User: The target is a bacterial YdhG-like domain-containing protein: MHSKPKTVDDYISNFEPEVQTKLKAIREIVLEEAPKASECISYEMPTYKLRGNLVHFGAFKKHIGLYPTPGGISEFAQELAMYTGAKGSVQFPLDEDLPLDLIRRIVRFRVAQANDDTGG
The starting binder is an antibody Fv: VH: QVQLQESGPGLVKPSQTLSLTCSFSGFSITDELYDSGWIRQPSGKGLEWLAHISGQGNTYYNPSLKSRLTISKDTSKNQVSLKITSVTAADTAVYFCARIKIPTISFDSWGQGTLVTVSS VL: DIQMTQSTSSLSASVGDRVTITCRASQSIGYDLNWYQQKPGKAVKLLIYWILVLQSGVPSRFSGSGSGTDYTLTISSLQQEDFATYFCQQGEDYPITFGQGTKLEIK

Co-folded model of the target and the binder:
Amino acid sequence: MHSKPKTVDDYISNFEPEVQTKLKAIREIVLEEAPKASECISYEMPTYKLRGNLVHFGAFKKHIGLYPTPGGISEFAQELAMYTGAKGSVQFPLDEDLPLDLIRRIVRFRVAQANDDTGG
Amino acid sequence: QVQLQESGPGLVKPSQTLSLTCSFSGFSITDELYDSGWIRQPSGKGLEWLAHISGQGNTYYNPSLKSRLTISKDTSKNQVSLKITSVTAADTAVYFCARIKIPTISFDSWGQGTLVTVSS
Amino acid sequence: DIQMTQSTSSLSASVGDRVTITCRASQSIGYDLNWYQQKPGKAVKLLIYWILVLQSGVPSRFSGSGSGTDYTLTISSLQQEDFATYFCQQGEDYPITFGQGTKLEIK
Repeated sequence: MHSKPKTVDDYISNFEPEVQTKLKAIREIVLEEAPKASECISYEMPTYKLRGNLVHFGAFKKHIGLYPTPGGISEFAQELAMYTGAKGSVQFPLDEDLPLDLIRRIVRFRVAQANDDTGG
Repeated sequence: QVQLQESGPGLVKPSQTLSLTCSFSGFSITDELYDSGWIRQPSGKGLEWLAHISGQGNTYYNPSLKSRLTISKDTSKNQVSLKITSVTAADTAVYFCARIKIPTISFDSWGQGTLVTVSS
Repeated sequence: DIQMTQSTSSLSASVGDRVTITCRASQSIGYDLNWYQQKPGKAVKLLIYWILVLQSGVPSRFSGSGSGTDYTLTISSLQQEDFATYFCQQGEDYPITFGQGTKLEIK
């Protein structure tokens, strides 16, 4: 059992170098697309908030999980159809390259959606 | 068809340690997408989260009960246990175990609960 | 701590009515607002998570809405089996906290 991370830097440091590279790539995308979002660890997972939860991501035994909320999943349903997922999540296998352009477009959509929300 | 079953003592004397066990079927407590935990409800009152443990073994406790709580798991028996030390009448409640979906932090499957009465 | 307040402790309504149950957070919370149904002697049941997503197996007459500090659970056409106590719950920050509950009584 790894120590409980307090920062995204700490979280990422607990993984093997190949996994760290993938996590850093997603982190960079989120920070570039959402420079005003706050970054924290919520329930053991890198979390980004912009007026509310924007996106979570994390590494698991065989995949990277992305949690862009149900809106982020449904908007990209066609392109996400090849991946295992649920209403609010998608799994990217660790033995494949991450679809970084798709991840960027999903995060960008979520940022636009969060900026359009009123009252919350 | 996830099933959860609480097991506990029914009656505990003040100052003793309360021990509870939750047995899971249809779900592995090592599944990294879920945590497992405990909620209690005093008679006629609301629900109070007590503790939960991740598939990897990370533990989380309600600070209002601080060091009195210990949550643990036995992966070979697929069981999660909770101990509460130095019990008083205020610990009389129905105790539920539940599965927690990450990162929604939703209690998506519950046991039927077990009543524990703390009485001299 | 984030306190969740359900200002109405009890509601009475008739079968077929549209019923709304409210929940207020002591500070703005994100998407981590969930709703539960509790009937005496039965396991608590998750109805809605992330404000508005129906848990599998939950009838479509249940819906959720809200943002910021104010959230609602709506039953569009009340059925006899909906007699229960309903709780909201936040998962934004530790400790995880629940509302006090709203008991729905069917006339």
Where does it sit?

Expert: With each chain numbered sequentially, VH lies against target Lys4, Glu44, Met45, His56, Phe60 and Tyr67. VL reaches target Lys49, Asn53 and Pro70, and both chains meet target Tyr43. All structures and effects on binding described here come from computational prediction, not laboratory measurement.

User: Tell me if VH Ser54Asp, VH Pro103Arg and VL Tyr94Gly compromise binding.

Expert: Yes, predicted binding is compromised, so the starting design remains the template. There, VH Pro103 rests on target Met45, His56 and Tyr67, VL Tyr94 meets target Tyr43, and VH Ser54 grazes target Glu44. The variant cannot be placed reliably, but arginine may crowd the proline's niche and aspartate may repel Glu44.

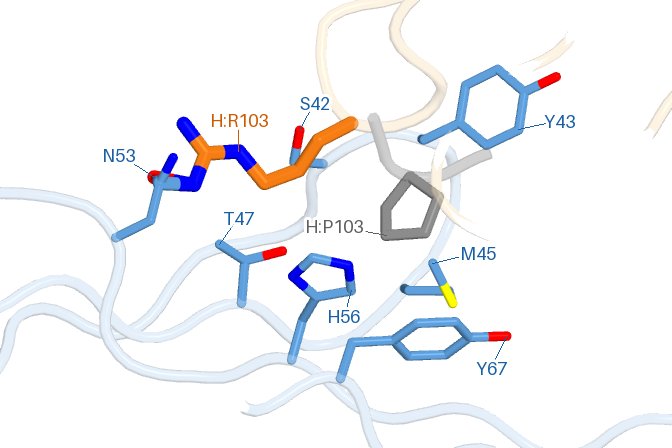
VH Pro103Arg, with the old side chain gray, the new one orange, and target residues including Met45, His56 and Tyr67 blue. Each close-up shows one of several predicted models, with close polar atoms joined by dashes; the text follows the consensus of the predictions, so the two can differ.

User: Would you expect VH Glu32Arg, VH Tyr60Asn and VL Glu92Arg to help engage the target?

Expert: No, they are expected to hinder engagement. In the template, VH Glu32 contacts target Phe60 and Lys61, VH Tyr60 hydrogen-bonds to target Glu44, and VL Glu92 forms a salt bridge with target Lys49. The new arrangement is uncertain, though removing the tyrosine and reversing the charge beside Lys49 are plausible costs.

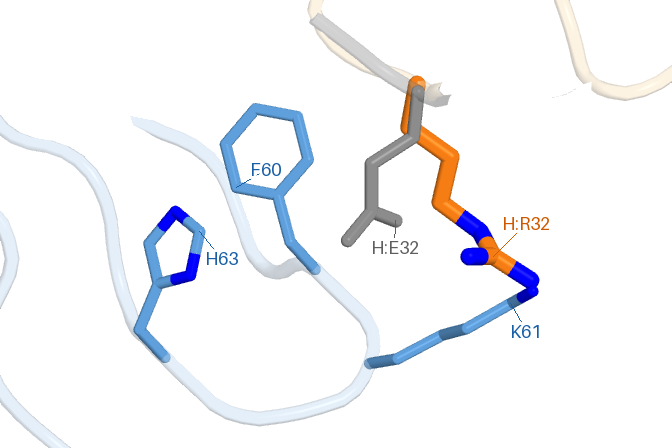
VH Glu32Arg, overlaid on the template's pose near target Phe60, Lys61 and His63.

User: What happens to affinity with VH Gln56Tyr, VL Tyr31Asp and VL Tyr94Glu?

Expert: Predicted affinity rises sharply, and this design becomes the template. VL Tyr31 simply leans on target Asn53, whereas aspartate hydrogen-bonds to its side chain and backbone and touches target Gly52. VL Glu94 keeps the contact with target Tyr43, and VH Tyr56 trades a brush with target Glu44 for packing on target His2. VH Ser54 gains a hydrogen bond to Glu44, while VL Gly91 loses one to Tyr43. The new polar contacts may explain the gain, but no substitution is isolated.

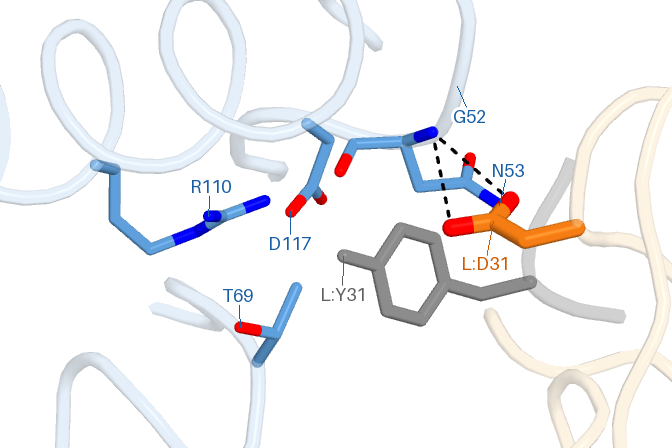
VL Tyr31Asp with target Gly52, Asn53, Thr69 and Arg110.

User: Could VH Pro103Thr and VL Trp50Gln boost binding?

Expert: No, modelled binding drops steeply. The proline covers the patch around target Met45, and the tryptophan lies against target Asn53, His56 and Thr69. No dependable pose emerges, but these more polar replacements probably cannot supply the packing of the two rings.

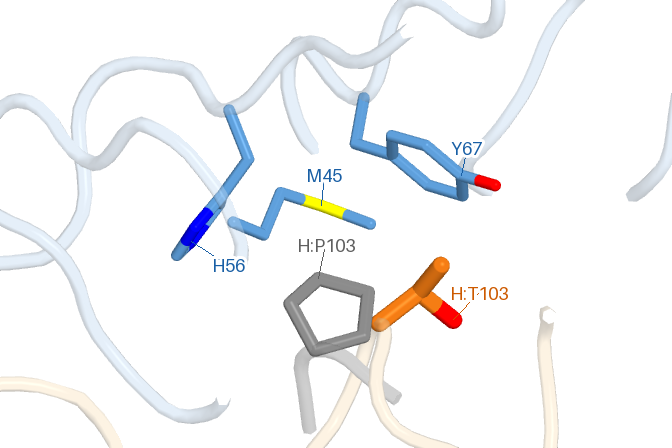
VH Pro103Thr, overlaid on the template's pose by target Met45, His56 and Tyr67.

User: Comment on whether VH Asn58Thr with VL Asp32Thr favours or disfavours binding.

Expert: The pair is predicted to do neither appreciably, so the template stays. VH Thr58 still touches target Lys4 but lacks asparagine's hydrogen bond to target Glu44. VL Thr32 gives up aspartate's bonds to target Lys49 and Asn53 and meets target Tyr43. New contacts from VH His52 and Ile102 to Glu44 may offset the losses.

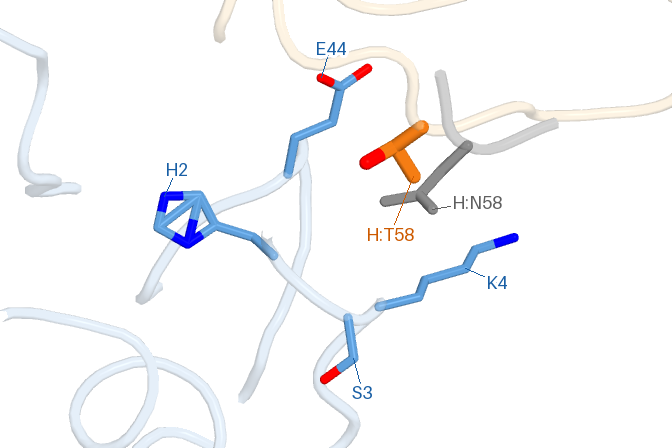
VH Asn58Thr near target Lys4 and Glu44.

User: Tell me if VH Ser54Ala and VL Glu94Leu compromise binding.

Expert: Yes, severely, according to the prediction. Alanine lacks the hydroxyl that bonds to target Glu44, and leucine removes a carboxylate beside target Tyr43. Either loss could matter, and there is no trustworthy pose to distinguish them.

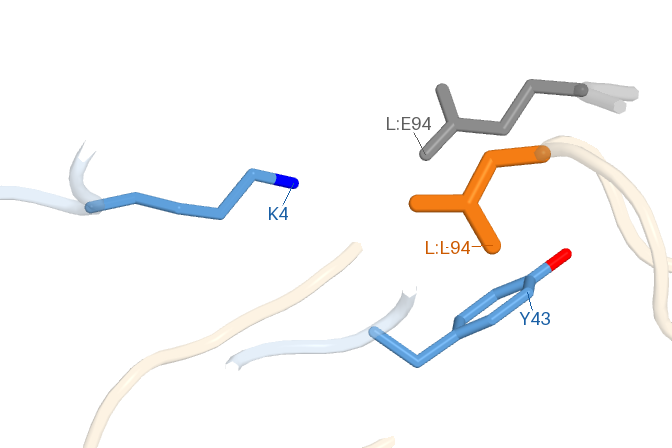
VL Glu94Leu with target Lys4 and Tyr43.

User: Would you expect VH Leu33Ile, VH Thr59Ile and VL Gly91Ala to help?

Expert: No, they are predicted to hinder engagement. VH residue 33 still meets target Phe60, and VL residue 91 still skims target Tyr43. VH Ile59, however, loses the backbone hydrogen bond to target Lys4 and only grazes target Met1. That loss may outweigh the contacts VH Tyr56 gains with target Ala59 and Phe60.

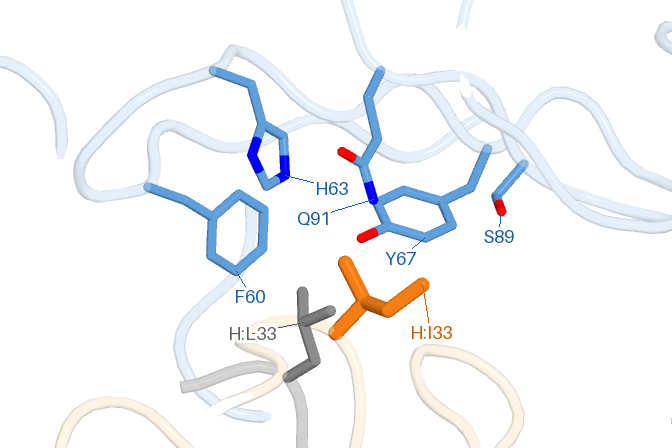
VH Leu33Ile near target Phe60, His63 and Tyr67.

User: What happens to affinity when VH Asp35Gly, His52Ile and Tyr56Gln are introduced?

Expert: Computed affinity climbs substantially, and all three enter the template. VH Ile52 touches target Tyr43 more lightly than histidine does, and the restored VH Gln56 only brushes target His2 and Glu44. Meanwhile, VH Ile102 settles against target Tyr43 and Met45. VH residue 35 has no stable target contact either way, so the benefit may be indirect, perhaps through room for CDR-H3 or less negative charge near Glu44.

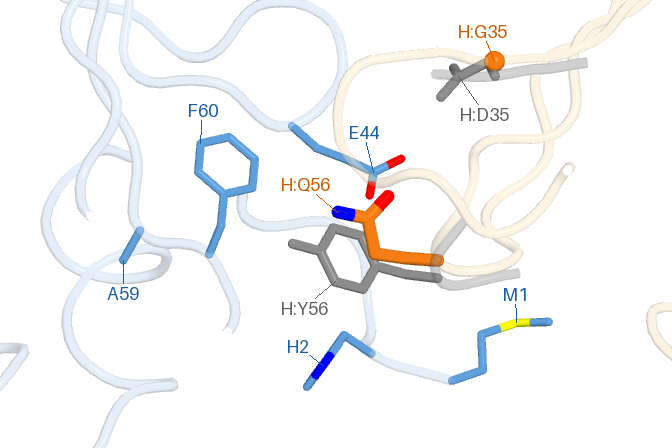
VH Tyr56Gln and Asp35Gly with target His2, Glu44 and Phe60.

User: Could VH Gln56Tyr, Asn58Tyr and Pro103Val strengthen binding?

Expert: No, they greatly reduce predicted binding. VH Tyr58 spreads over the target's N-terminus but loses asparagine's hydrogen bond to target Glu44, while VH Tyr56 bonds to the backbone of target Ala59. VH Val103 lacks proline's contact with target His56, and VH Ile102 leaves target Met45. Extra contact at the edge apparently cannot repay these central losses.

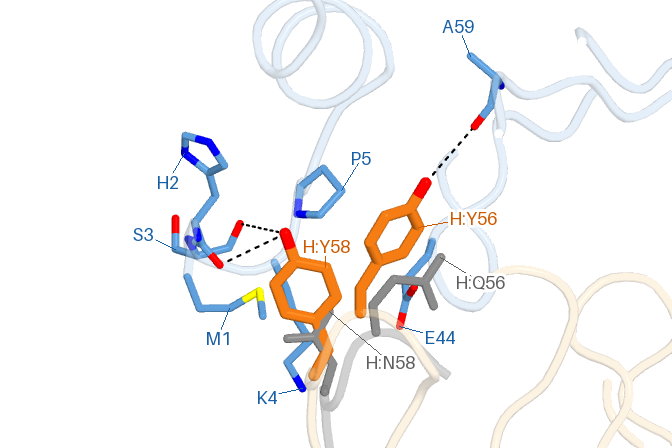
VH Asn58Tyr and Gln56Tyr with target Met1 through Pro5, Glu44 and Ala59.

User: Comment on whether VH Leu33Ile with VL Asp32Tyr favours binding.

Expert: It strongly disfavours binding in the model, leaving no reliable pose. In the template, VH Leu33 rests on target Phe60 and Tyr67, and VL Asp32 bonds to target Lys49 and Asn53. Since an earlier design tolerates VL Thr32, tyrosine's bulk is a likelier problem than the missing charge, and the isoleucine may contribute.

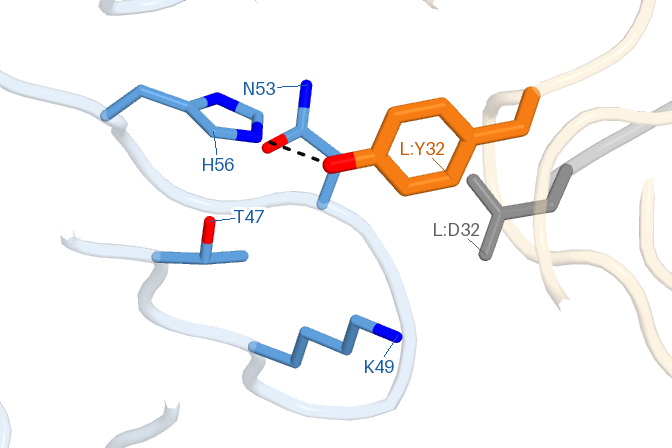
VL Asp32Tyr near target Lys49, Asn53 and His56.

User: Tell me if VH Leu33Trp, VH Gln56Leu and VL Glu94Trp compromise binding.

Expert: Yes, predicted binding is far weaker. The new contacts cannot be assigned with confidence. VH Gln56 has little contact to lose, but tryptophan may be too large where VH Leu33 meets target Phe60 and Tyr67, or where VL Glu94 meets target Tyr43.

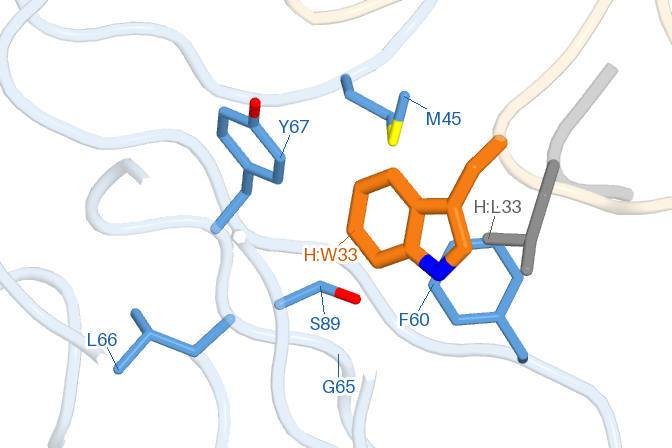
VH Leu33Trp with target Met45, Phe60 and Tyr67.

User: Would you expect VL Val53Ile and Ile96Leu to help engagement?

Expert: Yes, they are expected to help, and this design becomes the template. VL Ile53 keeps valine's packing on target Pro70, though not on target Lys87, and VL residue 96 still only skims target Tyr43. VL Glu94 gains a hydrogen bond to Tyr43, suggesting that these conservative changes refine the fit nearby.

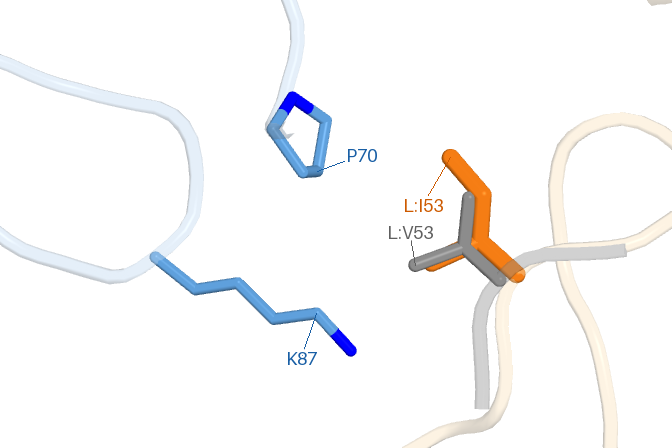
VL Val53Ile beside target Pro70 and Lys87.

User: What happens to affinity with VH Leu33Glu, VL Glu94Tyr and VL Leu96Ala?

Expert: Modelled affinity falls. VH Glu33 keeps leucine's packing and adds hydrogen bonds to target His63, Tyr67 and Gln91. However, VL Tyr94 leaves target Tyr43 for target Glu44, and VL Ala96 makes no lasting contact. The binder shifts, parting VH Pro103 from target Met45 and breaking the bond from VH Thr59 to target Lys4, which probably costs more than the new bonds return.

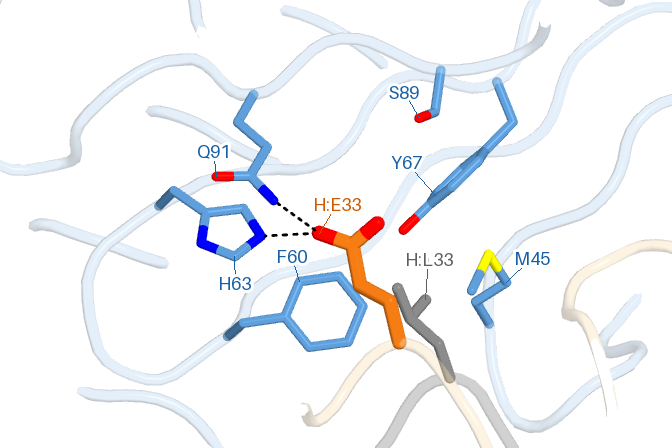
VH Leu33Glu with target Phe60, His63, Tyr67 and Gln91.

User: Could VH Ser54Lys, VH Asn58Glu and VL Trp50Gln boost binding?

Expert: No, they are predicted to reduce it greatly. Both VH positions lose their hydrogen bonds to target Glu44: lysine turns to target Tyr43, and glutamate sets a like charge against Glu44. VL Gln50 scarcely reaches target Asn53, giving up tryptophan's broad contact. Repulsion and lost packing may both contribute.

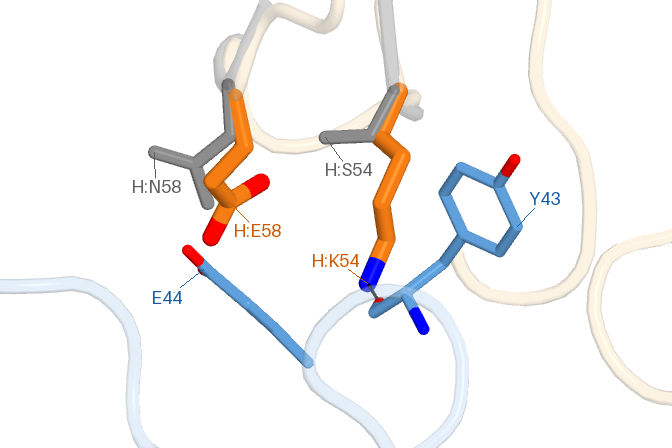
VH Asn58Glu and Ser54Lys by target Tyr43 and Glu44, with the template overlaid on the new pose.

User: Comment on whether VH Leu33Phe with VL Glu92Leu favours or disfavours binding.

Expert: It disfavours predicted binding. VH Phe33 keeps target Phe60 but exchanges target Tyr67 for His63. VL Leu92 touches target Gly52 instead of pairing with target Lys49. VL Asp31 moves from the backbone of target Asn53 to target Thr69 and Arg110, and VH Ile102 loses target Met45. The replacement contacts seem not to compensate.

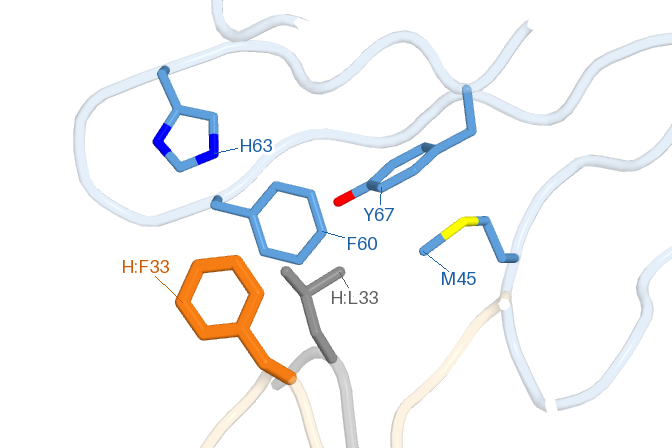
VH Leu33Phe near target Phe60, His63 and Tyr67.

User: Which design ranks highest overall?

Expert: The current template, with far better predicted binding than the start. It carries VH Asp35Gly and His52Ile, plus VL Tyr31Asp, Val53Ile, Tyr94Glu and Ile96Leu.
Its sequence is: VH: QVQLQESGPGLVKPSQTLSLTCSFSGFSITDELYGSGWIRQPSGKGLEWLAIISGQGNTYYNPSLKSRLTISKDTSKNQVSLKITSVTAADTAVYFCARIKIPTISFDSWGQGTLVTVSS VL: DIQMTQSTSSLSASVGDRVTITCRASQSIGDDLNWYQQKPGKAVKLLIYWILILQSGVPSRFSGSGSGTDYTLTISSLQQEDFATYFCQQGEDEPLTFGQGTKLEIK

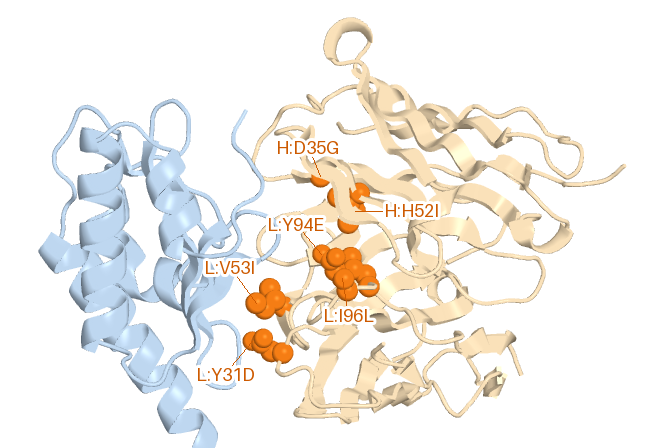
The final complex, with the target pale blue, the binder pale orange and side chains that differ from the start as orange spheres.

User: What does this target want from a binder?

Expert: The predictions favour a nonpolar centre flanked by polar contacts. VH Leu33, Ile102, Pro103 and Ile105 cover target Tyr43, Met45, His56, Phe60 and Tyr67. VL Trp50 adds a broad aromatic face, and VL Ile53 meets target Pro70.

Target Glu44 is best served by neutral hydrogen-bond donors at VH Ser54, Asn58 and Tyr60. Acidic side chains suit VL, with Asp31 facing target Asn53, Glu92 and the apparently more replaceable Asp32 facing target Lys49, and Glu94 facing target Tyr43.

The predictions disfavour designs that put acids beside target Glu44, replace VH Leu33, VH Pro103 or VL Trp50, or place bulky aromatics at VL positions 32 or 94. Because the substitutions come in groups, each single-position preference remains an inference.